# Shaping a nanobody against the UPF0215 protein DRN14_05290

A glycine sits in a surface loop of our target, offering a partner no side chain, only bare backbone. That target is the UPF0215 protein DRN14_05290 from Candidatus Thermoplasmatota, or possibly one domain of it, and our binder is a 125-residue nanobody.

Target sequence: MAVKRHLRALGVDDAPFRRGQGECTLVGVLVRAPSYVEGFVLGRVSVDGEDATGEIARMANSRIGRVANVIMVNGVAVAGLNVVDLRGLSRLTGRPVISVSKNRPRRGLFLRALKKVPRWEERWRLIEDLETVEIDGLYVHPVGLGIEDLRKVIENFQFRGKYPEPLRIAHLLARALVMGESKG

Starting nanobody: QVQLQESGGGLVQAGGSLRLSCAASGHTFSNYAMGWFRQAPGKEREFVGAINRSDGGTSYADSVKDRFTISRDNAKNTVYLEMNNLKPEDTAVYYCAAVLFGLENLDIEERYNYWGQGTQVTVSS

This is the structural model for those sequences.
Amino acid sequence: MAVKRHLRALGVDDAPFRRGQGECTLVGVLVRAPSYVEGFVLGRVSVDGEDATGEIARMANSRIGRVANVIMVNGVAVAGLNVVDLRGLSRLTGRPVISVSKNRPRRGLFLRALKKVPRWEERWRLIEDLETVEIDGLYVHPVGLGIEDLRKVIENFQFRGKYPEPLRIAHLLARALVMGESKG
Amino acid sequence: QVQLQESGGGLVQAGGSLRLSCAASGHTFSNYAMGWFRQAPGKEREFVGAINRSDGGTSYADSVKDRFTISRDNAKNTVYLEMNNLKPEDTAVYYCAAVLFGLENLDIEERYNYWGQGTQVTVSS
């Protein structure tokens, strides 16, 4: 598929945080395929909290975020164990949502970690029945996209590597906001 | 790139009916949600209705609900706006618009990537 010059994604990642830190910054980066940055929006969530879904929805519905055709999130949780309700996020924003991980999910380990925080059964229910699609060595959970469209969206945002540019750029910016510079 | 062309506008008596068509050029029409907007002279453009890309669900502005119906024919790359019981206040230029992968919240004008040139509808009393 040729690169679609009008396809836009909002890539969301969390910034580094220390243990005991109460809040975590989220970064949303609006990218026109494959890698042209059109803007960004910041958010804040509680570390290990339950507000990630709502805050990401606010970011996606902001002036910057509302033009994105799809929303990409780094993993199924941000800020530690703040689980993202991918289906709820899709409903709140009216757009497909794609969770992307570089590593195979370790669901048993994640569940054990969740059991240490309040309302862990409800958090687990948000992700327990997610199916994982492997694309180009990435582990992806789509909502609101079929497999063929999912592959096309991922491919449209690959530039010099397989990891989607909206998430790569969000990661770099999130680190720079906290650390003063990104790790190149 | 998607190009959109409306047709079917014209003059109609109050209480009458009219069907607008919007033909889309390009591939993957089925991946787009389609919206209709209108602009009366001296007014801001307003949402009329939309049809999503997934299950064909529709939404309408309150002022046209139960009078207007949106449908799509993916084989012909065309969306339709059936307007019944037309009123003079429905007089406007009607625009077709498209947004890739649109599922919900289709009344937000800024989300639409592509727009047609518009077709005039005039409802005489």

Numbering runs sequentially along each chain, with no antibody scheme. All structures and outcomes here were computed rather than measured, so real binding may differ.

The glycine is the target's Gly94, and at the start it formed backbone hydrogen bonds with the nanobody's CDR3 loop. Nearby, the binder's Phe101 rested on a largely hydrophobic target patch including Leu7, Pro96, Leu145 and Val153. The target's polar Asn69 and Asp149 took hydrogen bonds at the margins. Each trial was made on, and compared with, the best sequence so far, which we will call the working design.

## 1. R53G/L103P/Y114H

We began with R53G in CDR2 and L103P/Y114H in CDR3, and predicted binding was weaker. The binder's Arg53 had formed a salt bridge with the target's Asp149, Leu103 had lain along target residues Gly94 to Pro96, and Tyr114 had touched the target's His6. Glycine cannot keep a salt bridge, and proline lacks a backbone NH. But the mutant could not be placed reliably, so we cannot assign blame. The working design stayed unchanged.

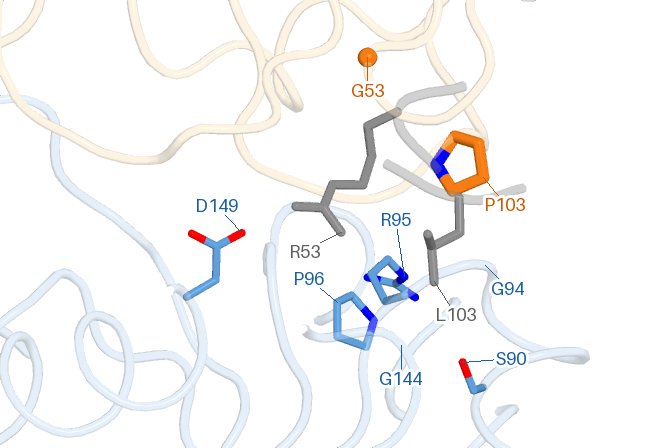
L103P and R53G near the target's Gly94, Pro96 and Asp149, with old side chains gray, new ones orange and target residues blue. Each close-up shows one of several predicted models, with close polar atoms joined by dashes; the discussion ignores those that don't recur across predictions.

## 2. N113G

N113G, in CDR3, was predicted to destabilize the complex. The binder's asparagine had hydrogen-bonded to the target's Asn69, and with glycine no dependable binding arrangement emerged. Losing that amide partner, or loosening the loop, may have been responsible. Asn113 remained.

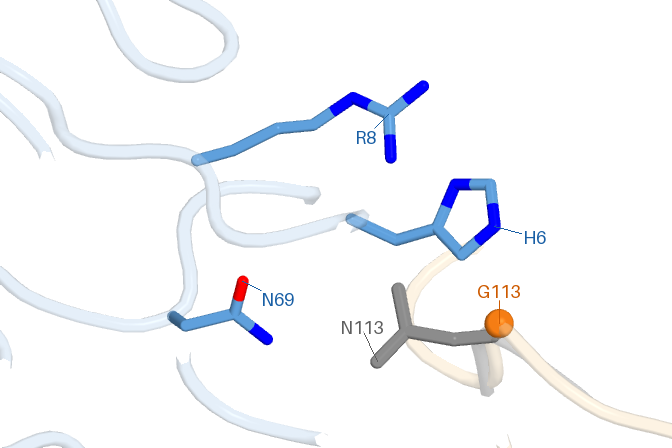
N113G beside the target's His6, Arg8 and Asn69.

## 3. E104G

With E104G in CDR3, computed binding went up sharply. Glutamate had leaned against the target's Gly94 and bonded to it backbone to backbone; glycine kept just the hydrogen bond. The contacts alone do not explain such a gain. Perhaps the acidic side chain was costly to hold there, or the loop settled more easily without it. This became the working design.

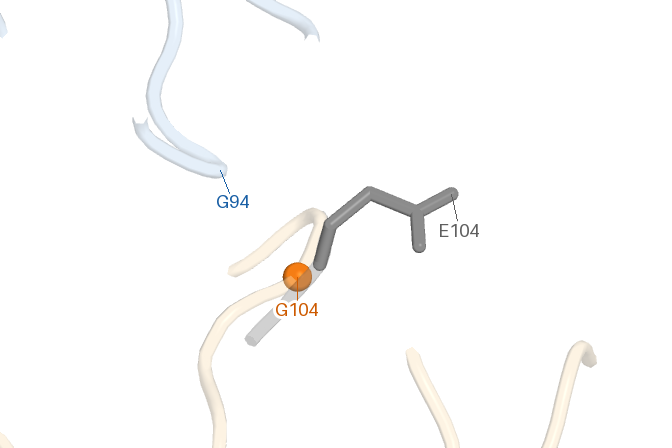
E104G next to the target's Gly94.

## 4. F29W

F29W, in CDR1, left predicted binding essentially unchanged. Neither ring made lasting contact with the target in this pose, so the larger indole apparently had nothing to cover. The mutation was not kept.

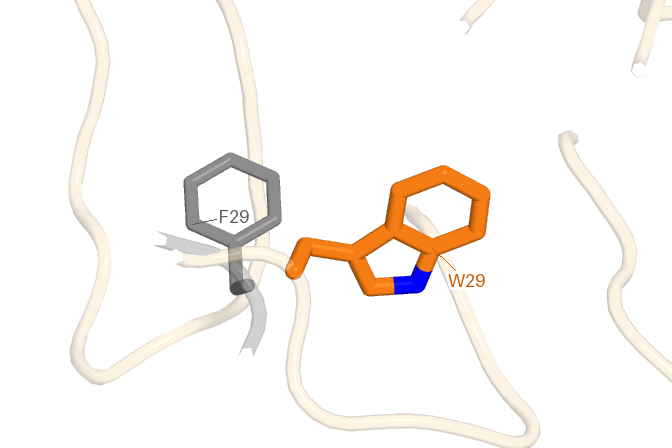
F29W, with no target residue close enough to draw.

## 5. S30N

Next door in CDR1, S30N made no appreciable difference to the modelled interaction. Asparagine offers more hydrogen-bonding options than serine, but neither engaged the target consistently. The working design stood.

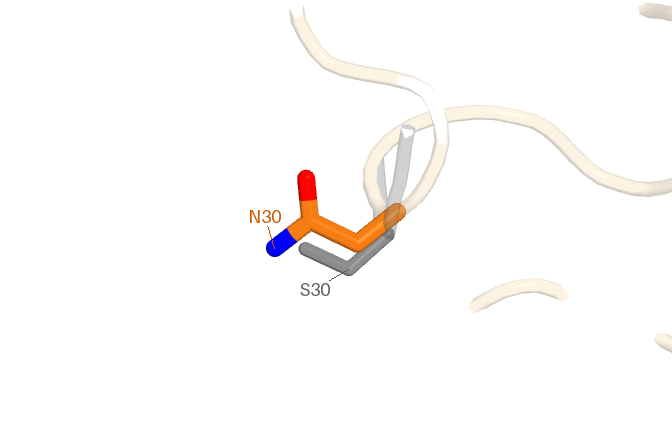
S30N, with no target residue within drawing range.

## 6. S30N/N52R/Y114W

S30N/N52R/Y114W, one mutation in each CDR, was predicted to stabilize the complex. The pose shifted, and CDR1 settled against a target helix. The binder's Asn30 now hydrogen-bonded to the target's Glu148 and, through its backbone, to Asp149. The binder's Thr28 bonded to the target's Lys152, while Phe29 lay against Asp149 and Lys152.

Position 52 stayed clear of the target, and Trp114 only grazed the target's Val3 where tyrosine had met His6. Some earlier hydrogen bonds went, including that from the binder's Leu100 to the target's Asn69. Since S30N alone had done little, the credit belongs to the combination, and all three were carried forward.

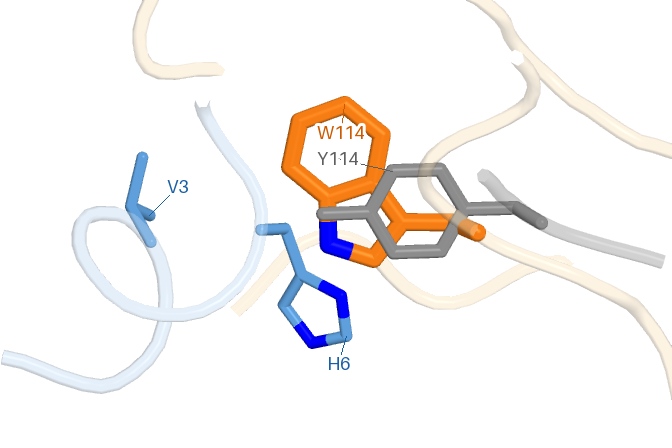
Y114W near the target's Val3 and His6.

## 7. T28S/N30F/G104R

Under T28S/N30F in CDR1 and G104R in CDR3, the modelled interaction got weaker. Ser28 lost threonine's backbone bond to the target's Lys152. Phe30 traded hydrogen bonds with the target's Glu148 and Asp149 for contact with a surface including Leu7 and Val153. Arg104 added bonds to the target backbone at Ser90 and Arg91. The new contacts apparently did not repay the losses, though no single mutation was isolated, and none was kept.

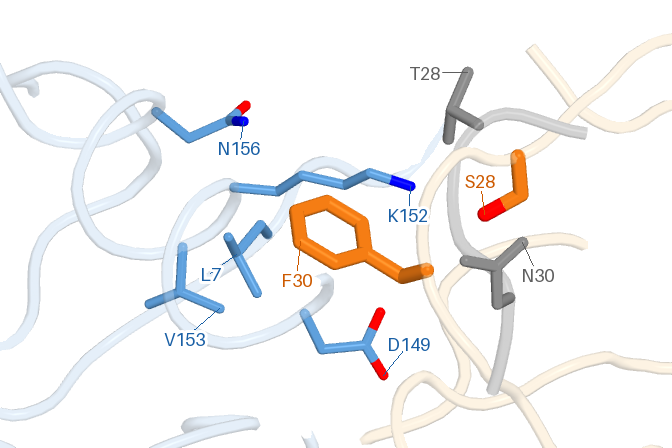
N30F and T28S near the target's Leu7, Asp149, Lys152 and Val153, with the old binder laid onto the new pose.

## 8. L103V

L103V, in CDR3, made predicted binding much weaker. Valine still met the target's Gly94 and Arg95 but no longer reached Pro96, and a salt bridge between the binder's Glu110 and the target's Arg66 disappeared. Valine is shorter than leucine and branches right beside the backbone, which probably suited this spot poorly. We stayed with leucine.

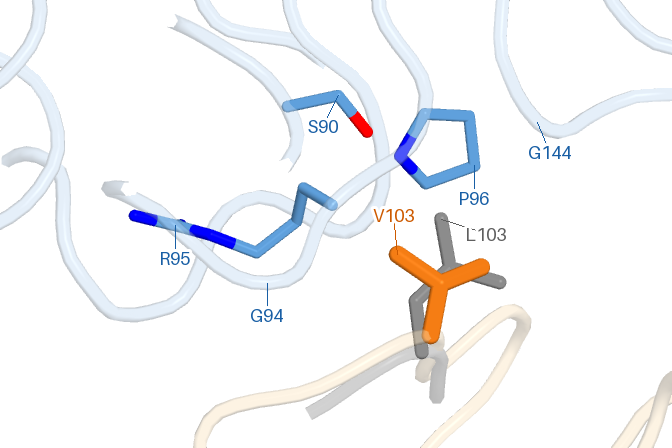
L103V against the target's Gly94, Arg95 and Pro96.

## 9. F101I

Computed binding went down with F101I, also in CDR3. Isoleucine held on to the target's Leu7, Pro96 and Leu145, but lost the ring's contacts with Asn69, Asp149 and Val153. Being hydrophobic was seemingly not enough, as the flat ring spanned more of the patch. Phe101 was retained.

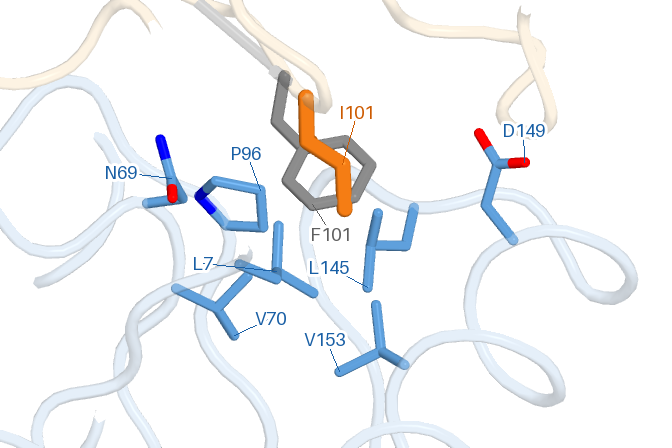
F101I amid the target's Leu7, Pro96, Leu145, Asp149 and Val153.

## 10. F29W

F29W was tried again in CDR1, and the modelled interaction got stronger. Since the pose shift in trial 6, the binder's Phe29 had rested on the target's Asp149 and Lys152. Tryptophan kept these and extended onto the hydrophobic Leu7 and Val153. Among smaller rearrangements, the binder's Leu100 regained its backbone bond to the target's Asn69.

Compare trial 4: the same mutation now had a surface within reach, which likely explains the different result. Trp29 joined the working design.

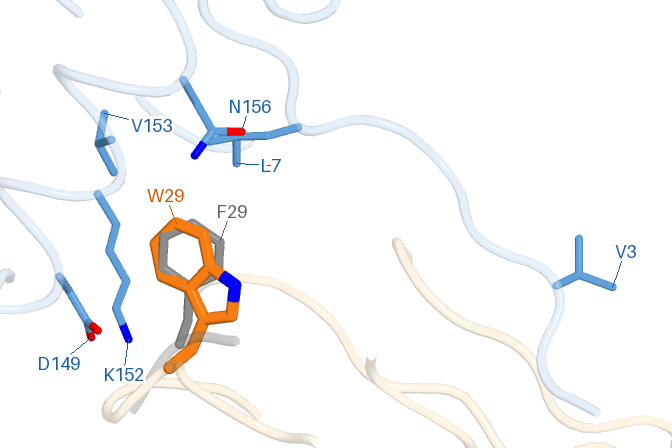
F29W beside the target's Leu7, Asp149, Lys152 and Val153.

## 11. F101W/G104S/N113D

The CDR3 set F101W/G104S/N113D was expected to hurt badly. Trp101 touched more of the hydrophobic patch than phenylalanine and hydrogen-bonded to the target's Asp149. However, Ser104 lost the backbone bond to the target's Gly94, and Asp113 merely brushed Asn69, where asparagine had formed a hydrogen bond. The larger ring may have displaced the loop, or the other mutations may have loosened it. All were discarded.

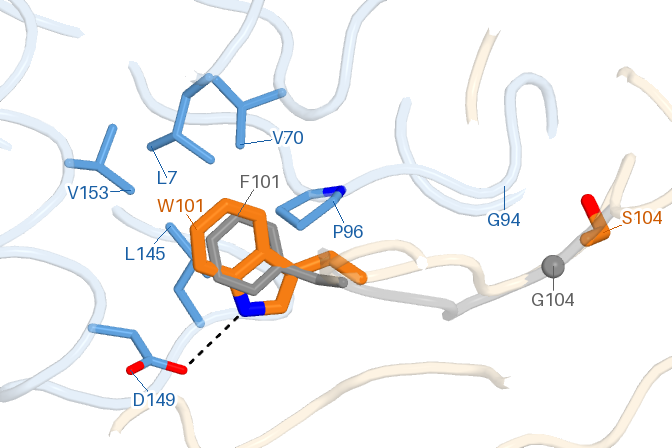
F101W and G104S near the target's Leu7, Gly94, Pro96 and Asp149.

## 12. T28I/L100F/E110Y

T28I in CDR1, with L100F/E110Y in CDR3, was predicted to destabilize the complex severely. Ile28 gave up the backbone bond to the target's Lys152. Phe100 spread onto the target's His6 but lost its backbone bond to Asn69, and Tyr110 met the target's Arg66 instead of Val67. The binder's Gly104 and Arg111 lost backbone bonds too. The added bulk may collectively have pushed the chains out of register, and the set was dropped.

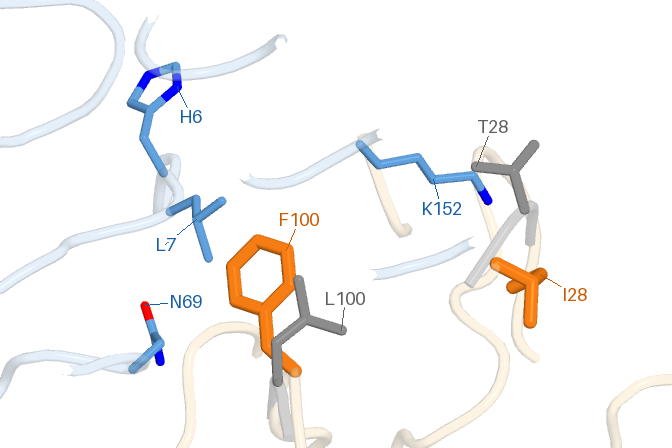
L100F and T28I by the target's His6, Leu7, Asn69 and Lys152.

## 13. G104R

G104R on its own left computed binding about level. This CDR3 arginine preserved the backbone bond to the target's Gly94 and added a hydrogen bond to the backbone of Arg91. Meanwhile the binder's framework Arg45 approached the target's like-charged Arg5, a possible offset. So a long side chain could fit at 104, suggesting that glutamate's drawback was not simply size. Glycine stayed.

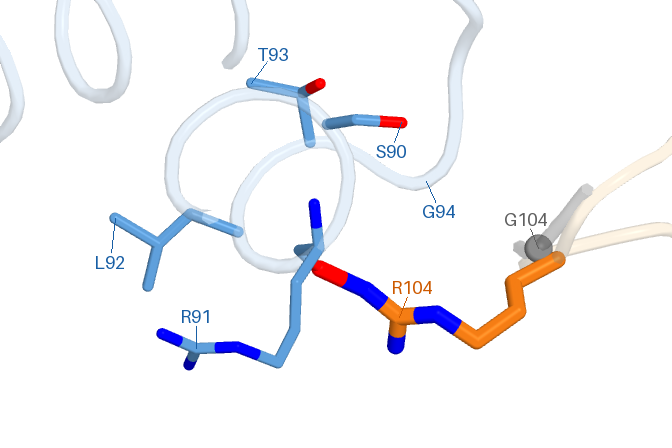
G104R along the target's Ser90 to Gly94.

## 14. R111T/N113R/W114G

After R111T/N113R/W114G in CDR3, predicted binding was far weaker. The binder's Arg111 had lain against the target's Val67 and Arg95 and hydrogen-bonded to Arg66 and Asn69. Asn113 had also bonded to the target's Asn69, while Trp114 had no persistent contact. The mutant's placement was too uncertain to read new contacts, but disturbing this polar network is a plausible cause. Nothing was carried forward.

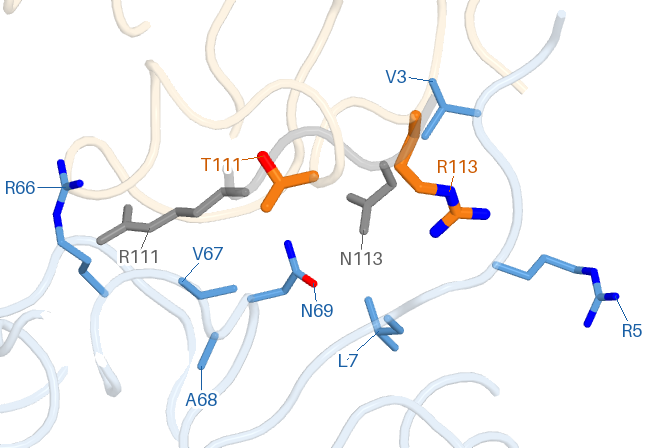
R111T and N113R near the target's Arg66, Val67 and Asn69.

## 15. L103N

L103N, in CDR3, was expected neither to help nor to hurt. Asparagine gave up leucine's contact with the target's Gly94, kept Arg95 and Pro96, and hydrogen-bonded to the backbone of Gly144. Like leucine, and unlike valine, it branches one carbon farther from the backbone and reached Pro96. Shape may therefore matter more here than hydrophobicity. Leu103 remained.

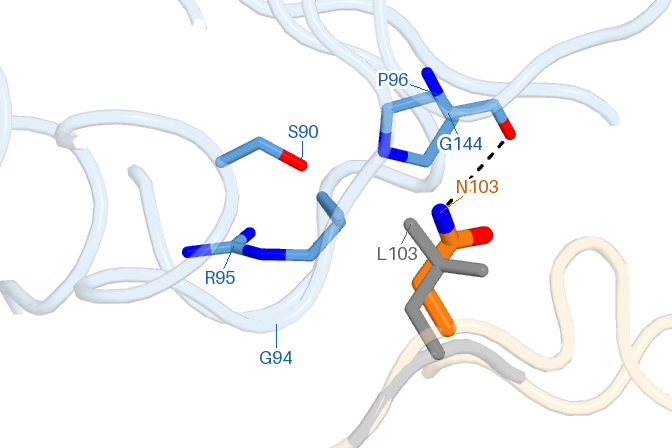
L103N between the target's Arg95, Pro96 and Gly144.

## 16. N31R/V99I/L103P

With N31R in CDR1 and V99I/L103P in CDR3, computed binding fell steeply. Arg31 lost asparagine's backbone bond to the target's Asp149, and the binder's neighboring Asn30 lost its hydrogen bonds as well. Ile99 lacked even valine's faint touch on the target's Asn69, while Pro103 only skimmed Gly94, leaving Arg95 and Pro96. Both loops seem to have lost their grip, though we cannot apportion the cause. The set was rejected.

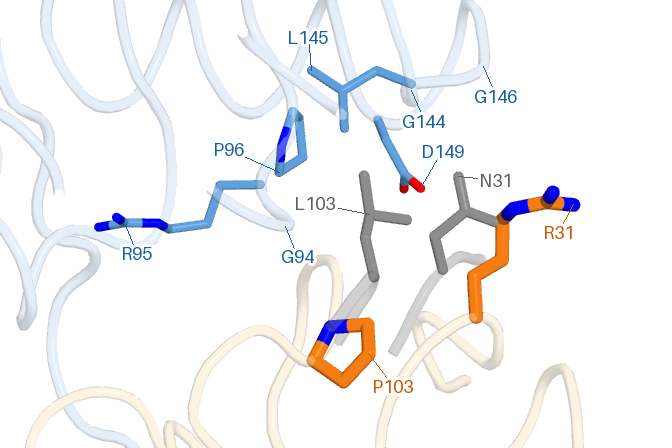
L103P and N31R near the target's Gly94, Pro96 and Asp149.

## 17. N30R

N30R, in CDR1, gave much the same predicted binding. Arginine replaced the hydrogen bond to the target's Glu148 with a salt bridge and kept the backbone bond to Asp149. An exposed salt bridge competes with water and restrains a flexible side chain, which may explain the even trade. Asn30 was kept.

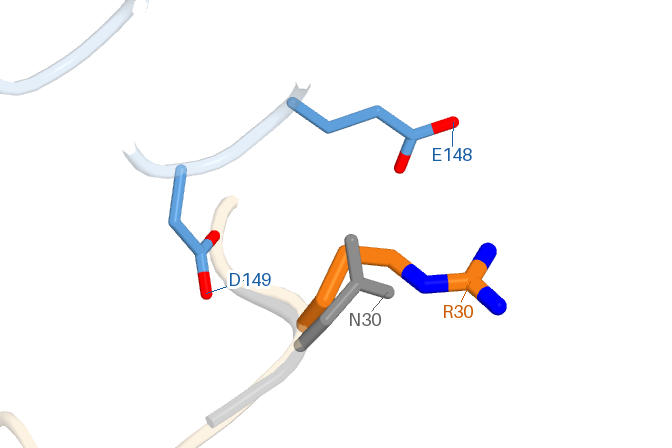
N30R beside the target's Glu148 and Asp149.

## What this target wants

The best design overall came from trial 10. It carried F29W/S30N/N52R/E104G/Y114W, had a confidently modelled interface, and was predicted to bind far more strongly than the starting nanobody.

Final nanobody: QVQLQESGGGLVQAGGSLRLSCAASGHTWNNYAMGWFRQAPGKEREFVGAIRRSDGGTSYADSVKDRFTISRDNAKNTVYLEMNNLKPEDTAVYYCAAVLFGLGNLDIEERYNWWGQGTQVTVSS

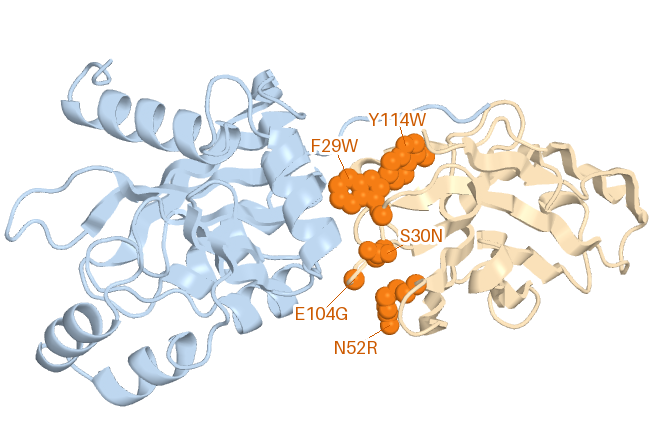
The whole final complex, with the target pale blue, the binder pale orange and side chains that differ from the start as orange spheres.

The predictions favored aromatic cover for the target's hydrophobic patch: binder Phe101 over Pro96, Leu145 and Val153, and, once CDR1 was within reach, Trp29 over Leu7 and Val153. At binder position 30, asparagine or arginine served as a polar partner for the target's Glu148, flanked by backbone bonds from Thr28 and Asn31.

Along the target's Gly94 loop, they favored leucine or asparagine at binder position 103, reaching Pro96, and glycine or arginine at 104, keeping the backbone bond. Around the target's Asn69, the preferred design retained hydrogen bonds from the binder's Leu100, Arg111 and Asn113, although only Asn113 was tested alone.

The predictions argued against isoleucine at binder position 101, valine at 103, glutamate at 104 and glycine at 113. Proline at 103 appeared only in unfavorable combinations, so that warning is less certain. More broadly, they disfavored sets of mutations that gained side-chain contact while giving up the backbone hydrogen bonds that held the loops against the target.